# A nanobody at the tryptophan site of a DUF3565 protein

A tryptophan near the start of a short helix marks this site on the DUF3565 domain-containing protein from an Anaerolineae bacterium. Every structure and binding effect described here was computed, and none was measured.

Target: MVDFKRSISGFHQDELGDWVAELACGHQRHVRHNPPWTNHPWITTPAGRRSFIGIEIECKYCREEKSQENN

Starting nanobody: QVQLQESGGGLEQAGDSLRLSCAASGLIEHHVFDGWFRQAPGKEREFVAYISVRGGSTYYTNSVKGRFTISRDNAKNTVYLQMNSLKPEDTAVYYCARFGIRDEGDYLRPIAYWGQGTQVTVSS

Predicted complex (target, then binder):
């Protein structure tokens, strides 16, 4: 079975201050955390971000690239 | 749907020990770490401890290092906070939280579920 899960390798903020998850494949996924409600948004803390390194999420861009290859 | 239930709070004397439990039910996509927070009257909720799901790494706020220990029992889906050498400054409502991330298609959303809190009171 082909899957497109890729490990989170890091985070950075874009020019608007929004967090972006970096994937091991080189693609990126935007993180939406605004507005933060009254809860602690872990994405804004170094410890929270560090805990997510290595977690696998789907990379829709790798999936899209595979579809183009097969066409 | 994730639900968290704290227990184990109470009235203690300075120097005593207390163990808080946080039983979780339900599943969270990409559950990554759990934490304990506390809120004293008139103060903002503050971080106490984190424990990661992967590898079991722990992190503590400076005022509790060496006195508090966070731990996890994966079989019981329960997180603990062992509080030793209690001080009056530890008086607060203690909340557990479970943290993850949800894939919403166009973006990722950080998610957190919170318990209702348990009161810990430490008298001199």
């Amino acid at each position: 079975m082909v899957d497109f899960k890729r490990s989170i390798s890091g985070f950075h903020q874009d020019e608007l201050g929004d967090w972006v998850a970096e994937l091991a494949c080189g693609h990126q996924r935007h993180v939406r955390h605004n507005p933060p409600w009254t809860n602690h948004p872990w994405i804004t803390t170094p410890a929270g971000r560090r805990s997510f390194i290595g977690i696998e999420i789907e990379c829709k861009y790798c999936r899209e690239e595979k579809s183009q290859e097969n066409n | 749907q994730v639900q968290l239930q704290e227990s184990g709070g109470g009235l203690e004397q300075a120097g005593d020990s207390l163990r808080l439990s946080c039983a979780a039910s339900g599943l969270i996509e990409h559950h990554v770490f759990d934490g304990w927070f506390r809120q004293a009257p008139g103060k903002e909720r503050e971080f106490v401890a984190y424990i990661s799901v992967r590898g079991g790494s722990t992190y503590y706020t400076n005022s509790v290092k060496g006195r508090f220990t966070i731990s996890r029992d994966n079989a019981k889906n329960t997180v603990y906070l062992q509080m030793n050498s209690l001080k009056p400054e530890d008086t607060a409502v203690y909340y557990c939280a479970r943290f993850g991330i949800r894939d919403e298609g166009d973006y990722l959303r950080p998610i957190a579920y919170w318990g209702q809190g348990t009161q810990v009171t430490v008298s001199s």

That tryptophan, Trp42, formed a hydrophobic patch with the target's Phe52, beside a strand carrying Arg29. Numbering is sequential along each chain, without an antibody scheme. Each round made substitutions in the template, the best binder so far.

## The Trp42 and Phe52 patch

Round 1 changed histidine 30 to tyrosine, valine 32 to isoleucine, phenylalanine 33 to proline and arginine 54 to tyrosine. Scored against the target, the variant showed a large predicted loss in affinity. Phe33 had covered target Trp42 and Phe52, and Arg54 had hydrogen-bonded to the backbone of target Gly54. Proline may have distorted CDR1, but the variant could not be placed reliably, leaving its contacts unknown.

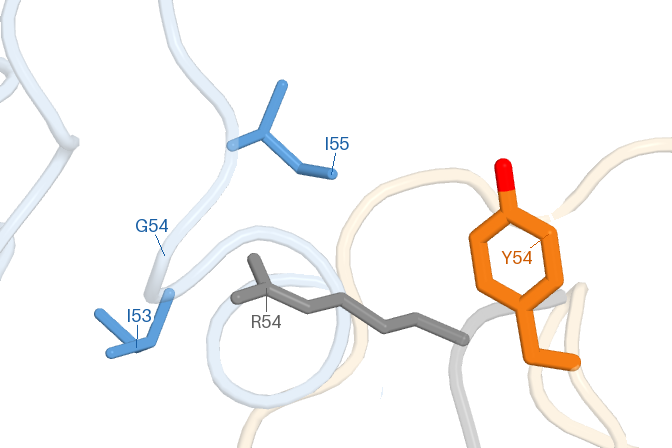
Arginine 54 to tyrosine, overlaid on the template's pose near target Ile53, Gly54 and Ile55, with the old side chain gray, the new orange and target residues blue. These views use one predicted model apiece and draw its polar contacts as dashes; the text goes by what most predictions agree on, which may be fewer bonds.

With round 2's glutamate 29 to aspartate, valine 32 to isoleucine, phenylalanine 99 to glutamate and glycine 100 to alanine, the binder was expected to bind less avidly. No dependable pose emerged. Phe99 had rested on target Trp42, where a carboxylate would probably be a poor substitute for a ring.

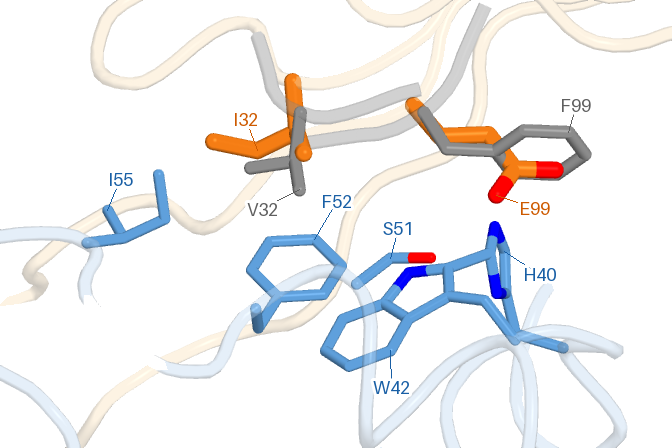
Valine 32 to isoleucine and phenylalanine 99 to glutamate, with target Trp42, Phe52 and Ile55.

## Along the Arg29 strand

Our model estimated that round 3's valine 32 to isoleucine, phenylalanine 33 to tyrosine, leucine 108 to phenylalanine and proline 110 to leucine diminished binding. Leu108 had paired its backbone with target His30 and Arg32, while Pro110 nestled against target Val31, Trp42 and Ile43. Larger side chains may have crowded this region, though their placement was uncertain.

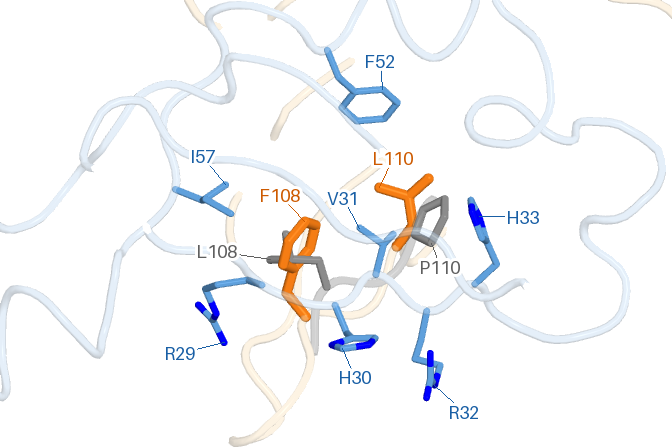
Leucine 108 to phenylalanine and proline 110 to leucine, with target Arg29, Val31 and Ile57.

Our calculations indicated that round 4's tyrosine 107 to arginine and leucine 108 to phenylalanine disfavored complex formation. The binding geometry was unresolved. Tyr107 had lain against target Arg32, so an arginine there could have introduced repulsion.

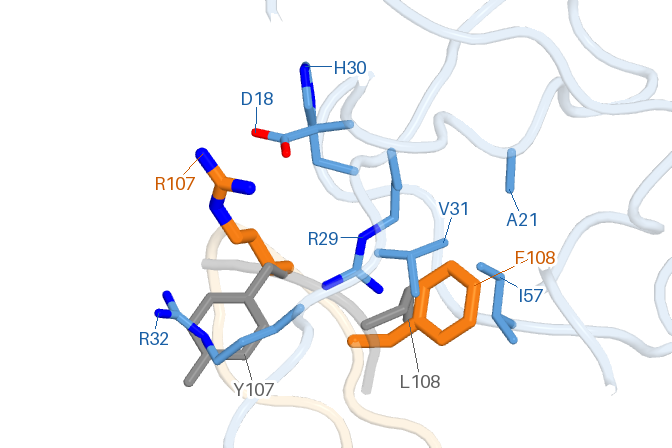
Tyrosine 107 to arginine and leucine 108 to phenylalanine, with target Arg29, Arg32 and Ile57.

Round 5 combined glycine 100 to threonine, aspartate 103 to glycine, tyrosine 107 to arginine and leucine 108 to tyrosine. Its predicted affinity came out far behind the template's, without a trustworthy pose. Besides repeating the arginine and a ring at 108, it removed the side chain that had formed a salt bridge with target Arg29.

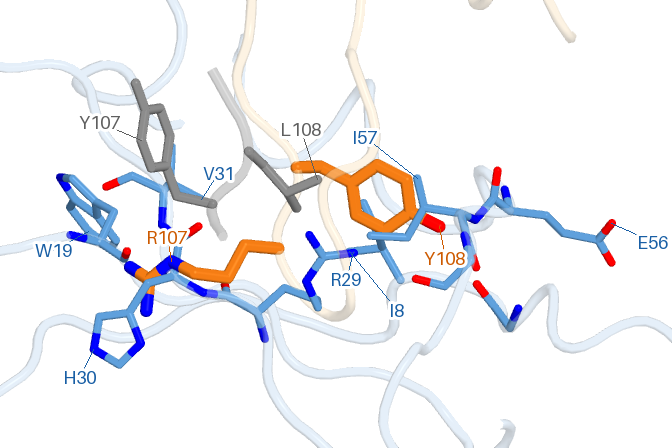
Tyrosine 107 to arginine and leucine 108 to tyrosine, overlaid on the template's pose near target Arg29, Val31 and Ile57.

In round 6, tyrosine 59 to phenylalanine with aspartate 103 to leucine left predicted affinity about the same, and the template stayed. Phe59 met target Ala47 and Leu103 met target Ile57, while Leu108 lost its side-chain packing. Asp103 had attracted target Arg29 but also sat near the negative target Glu58, so losing its charge may have cost little.

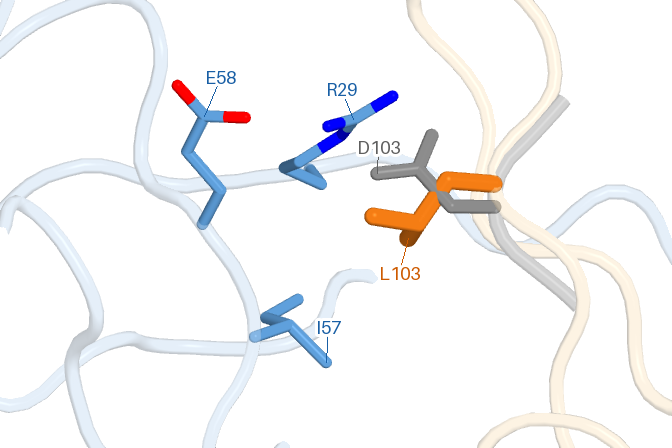
Aspartate 103 to leucine, with target Arg29, Ile57 and Glu58.

## Around Ser51 and Trp42

With round 7's phenylalanine 33 to glutamine and tyrosine 107 to histidine, the binder was expected to bind much as before, and neither was kept. Gln33 traded broad packing for a hydrogen bond to target Ser51, and His107 preserved the contact with target Arg32. Position 33 apparently did not need a ring.

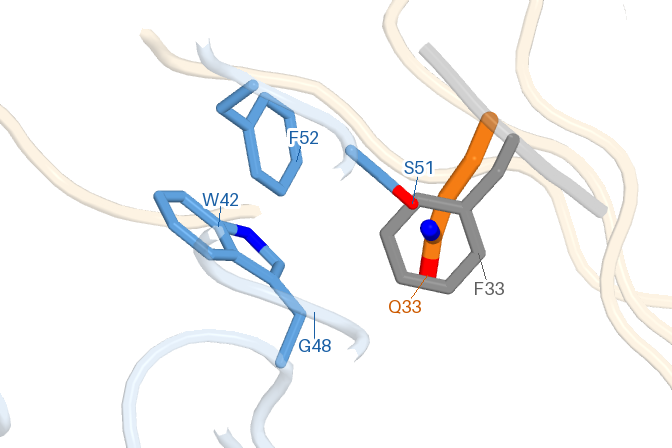
Phenylalanine 33 to glutamine, with target Trp42, Ser51 and Phe52.

Round 8 tried valine 32 to isoleucine, phenylalanine 33 to arginine, phenylalanine 99 to glutamate and isoleucine 111 to serine, which our model estimated to diminish binding. Charges replaced rings that had touched target Trp42. Burying charge is costly, but without a firm pose that explanation remained tentative.

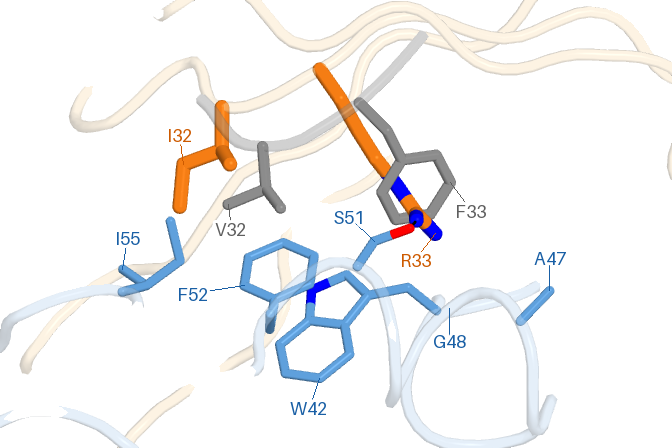
Valine 32 to isoleucine and phenylalanine 33 to arginine, with target Trp42, Ser51 and Phe52.

## The CDR3 footprint

In round 9, glycine 100 to asparagine, isoleucine 101 to valine, aspartate 106 to arginine and leucine 108 to isoleucine were calculated to disfavor the complex. Its arrangement was unclear. Valine shortened a side chain that had reached target Trp42 and Phe52, and arginine reversed a charge that had paired with target Lys60; either could have hurt.

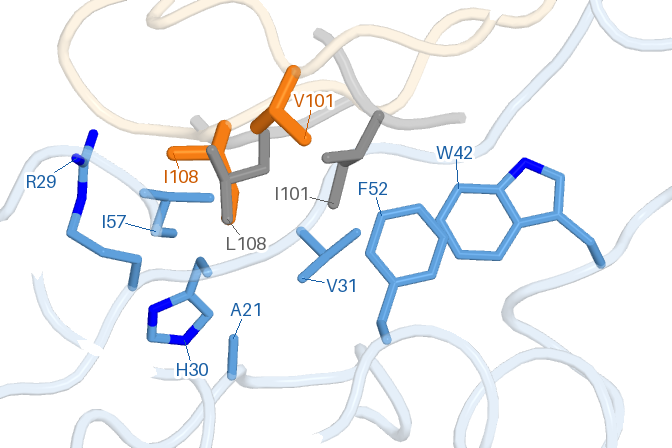
Isoleucine 101 to valine and leucine 108 to isoleucine, with target Val31, Trp42, Phe52 and Ile57.

Round 10's variant, isoleucine 101 to tryptophan with proline 110 to arginine, came out behind the template in predicted affinity. Both original residues had touched target Trp42. Their much larger replacements perhaps lacked room, although the model settled on no pose.

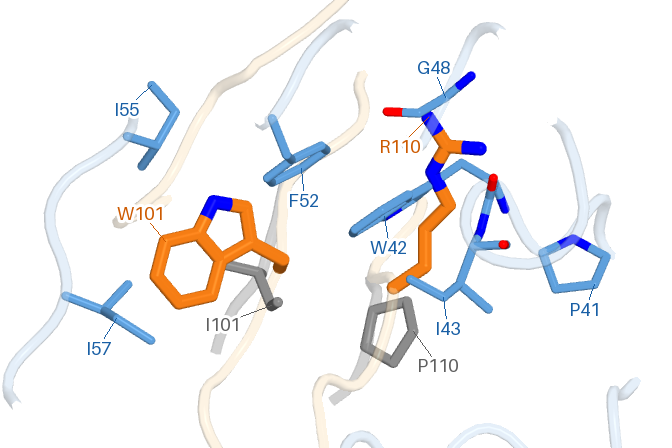
Isoleucine 101 to tryptophan and proline 110 to arginine, overlaid on the template's pose near target Trp42, Ile43 and Phe52.

Round 11 paired serine 52 to alanine with leucine 108 to phenylalanine and registered a loss in predicted affinity, again with uncertain placement. Ser52 had made no consistent target contact. Suspicion therefore fell on position 108, where leucine had fitted against target Arg29, Val31 and Ile57.

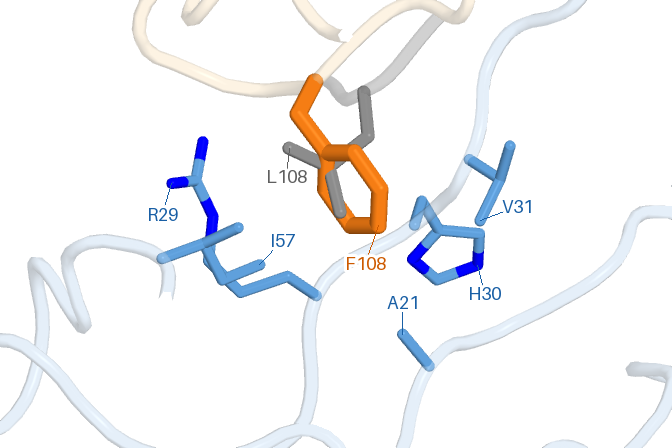
Leucine 108 to phenylalanine, with target Arg29, Val31 and Ile57.

With round 12's aspartate 103 to asparagine and glycine 105 to serine, the binder was expected to bind more avidly, and it became the template. Asn103 hydrogen-bonded to target Arg29 and the backbone of target Glu58. The neutral amide plausibly relieved repulsion while retaining a polar grip, which leucine could not offer. Ser105 kept glycine's backbone bonds to target Arg29 and Lys60, though Asp106 lost its salt bridge.

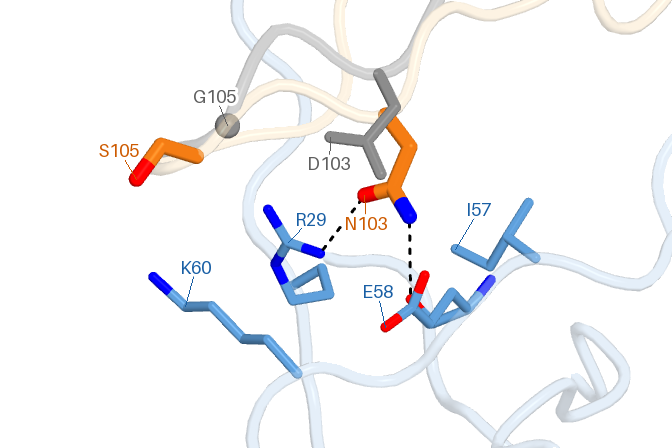
Aspartate 103 to asparagine and glycine 105 to serine, with target Arg29, Glu58 and Lys60.

## The helical face and its borders

Round 13 introduced tyrosine 50 to aspartate, arginine 54 to phenylalanine, aspartate 106 to threonine and tyrosine 107 to phenylalanine, which our model estimated to diminish binding sharply. No credible pose was found. Tyr50 had leaned on target Ala47 and Gly48, a surface with little to compensate a carboxylate.

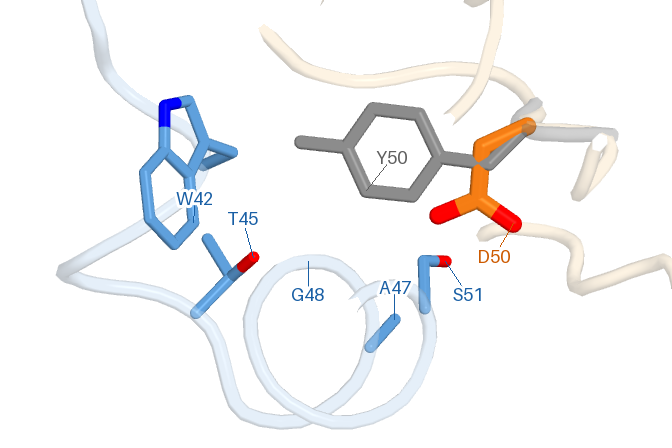
Tyrosine 50 to aspartate, overlaid on the template's pose near target Trp42, Ala47 and Gly48.

Our calculations indicated that round 14's phenylalanine 33 to leucine, glutamate 104 to tyrosine, aspartate 106 to glutamate and arginine 109 to glutamate strongly favored complex formation. All were carried forward. Leu33 retained target Ser51 and Phe52 but left Trp42, Tyr104 kept a backbone bond to target Arg29, and Glu106 remained peripheral. Glu109 may have removed repulsion near target Arg32, but the contacts did not explain so large a gain.

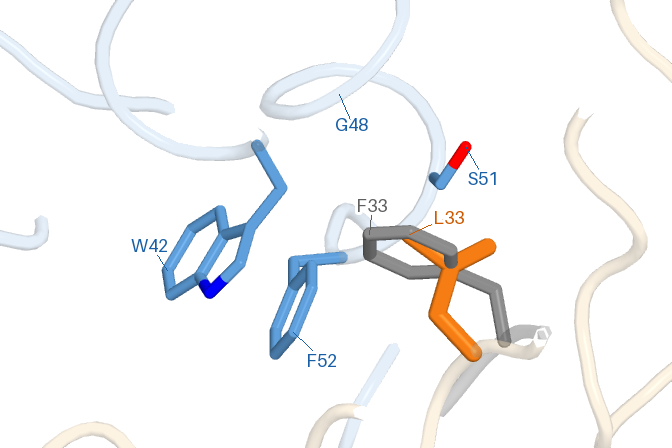
Phenylalanine 33 to leucine, with target Trp42, Ser51 and Phe52.

Round 15 changed valine 32 to asparagine and tyrosine 104 to glutamate. It came out ahead in predicted affinity and became the template. Asn32 preserved packing against target Phe52 and Ile55 and added a hydrogen bond to the backbone of target Ser51, something neither valine's nor isoleucine's side chain could do. The restored Glu104 kept its backbone bond, and Gly100 gained one to target Trp42.

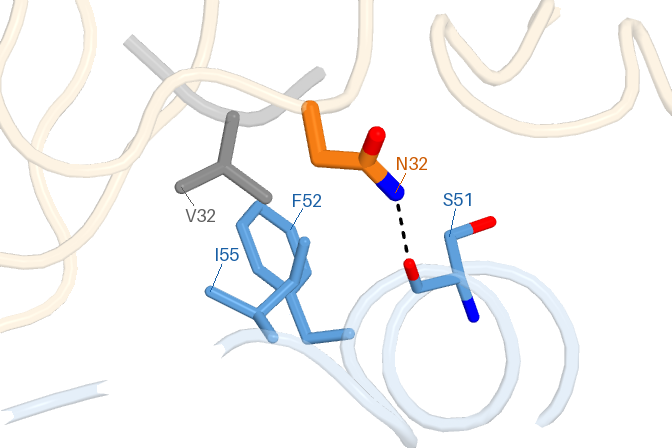
Valine 32 to asparagine, with target Ser51, Phe52 and Ile55.

Round 16's phenylalanine 99 to isoleucine and proline 110 to isoleucine produced a large predicted loss in affinity. Phe99 had covered target Pro41 and Trp42, whereas Ile99 only grazed target Phe52. Ile110 reached target Trp42 and Phe52 but gave up Val31, His40 and Ile43. The binder shifted and Asn32 lost its hydrogen bond, suggesting that the original pair helped seat it.

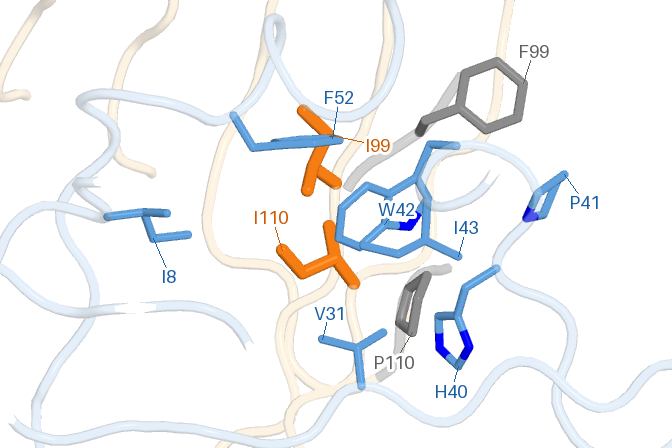
Phenylalanine 99 to isoleucine and proline 110 to isoleucine, with target His40, Pro41, Trp42 and Phe52.

## What the site asks of a binder

The best design came from round 15, with a confidently modelled interface and far better predicted binding than the start.

Final nanobody: QVQLQESGGGLEQAGDSLRLSCAASGLIEHHNLDGWFRQAPGKEREFVAYISVRGGSTYYTNSVKGRFTISRDNAKNTVYLQMNSLKPEDTAVYYCARFGIRNESEYLEPIAYWGQGTQVTVSS

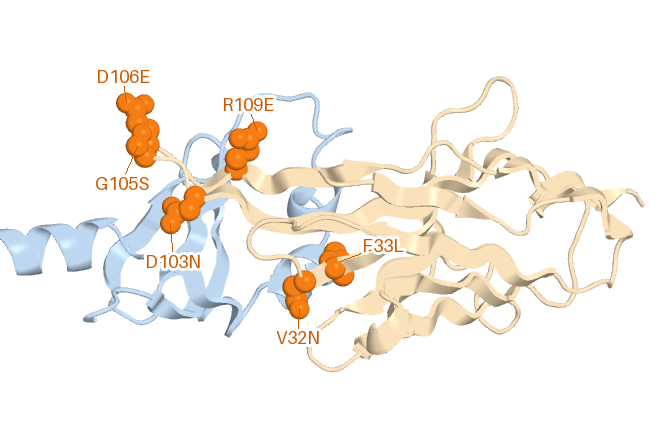
The final complex, with the target pale blue, the binder pale orange and side chains differing from the start as orange spheres.

The predictions favor a hydrophobic core of Phe99, Ile101 and Pro110 around target Trp42, with Leu108 against target Ile57 and its backbone paired to target His30 and Arg32. At the edges they favor leucine at 33 on target Phe52, and small amides at 32 and 103 that reach the target's backbone. Glutamate at 109 suited target Arg32, forming a salt bridge in the final model.

They argue against charge or extra bulk in the core, rings at 108, arginine at 107 and aspartate at 50. Because substitutions always came in groups, each preference remains an inference.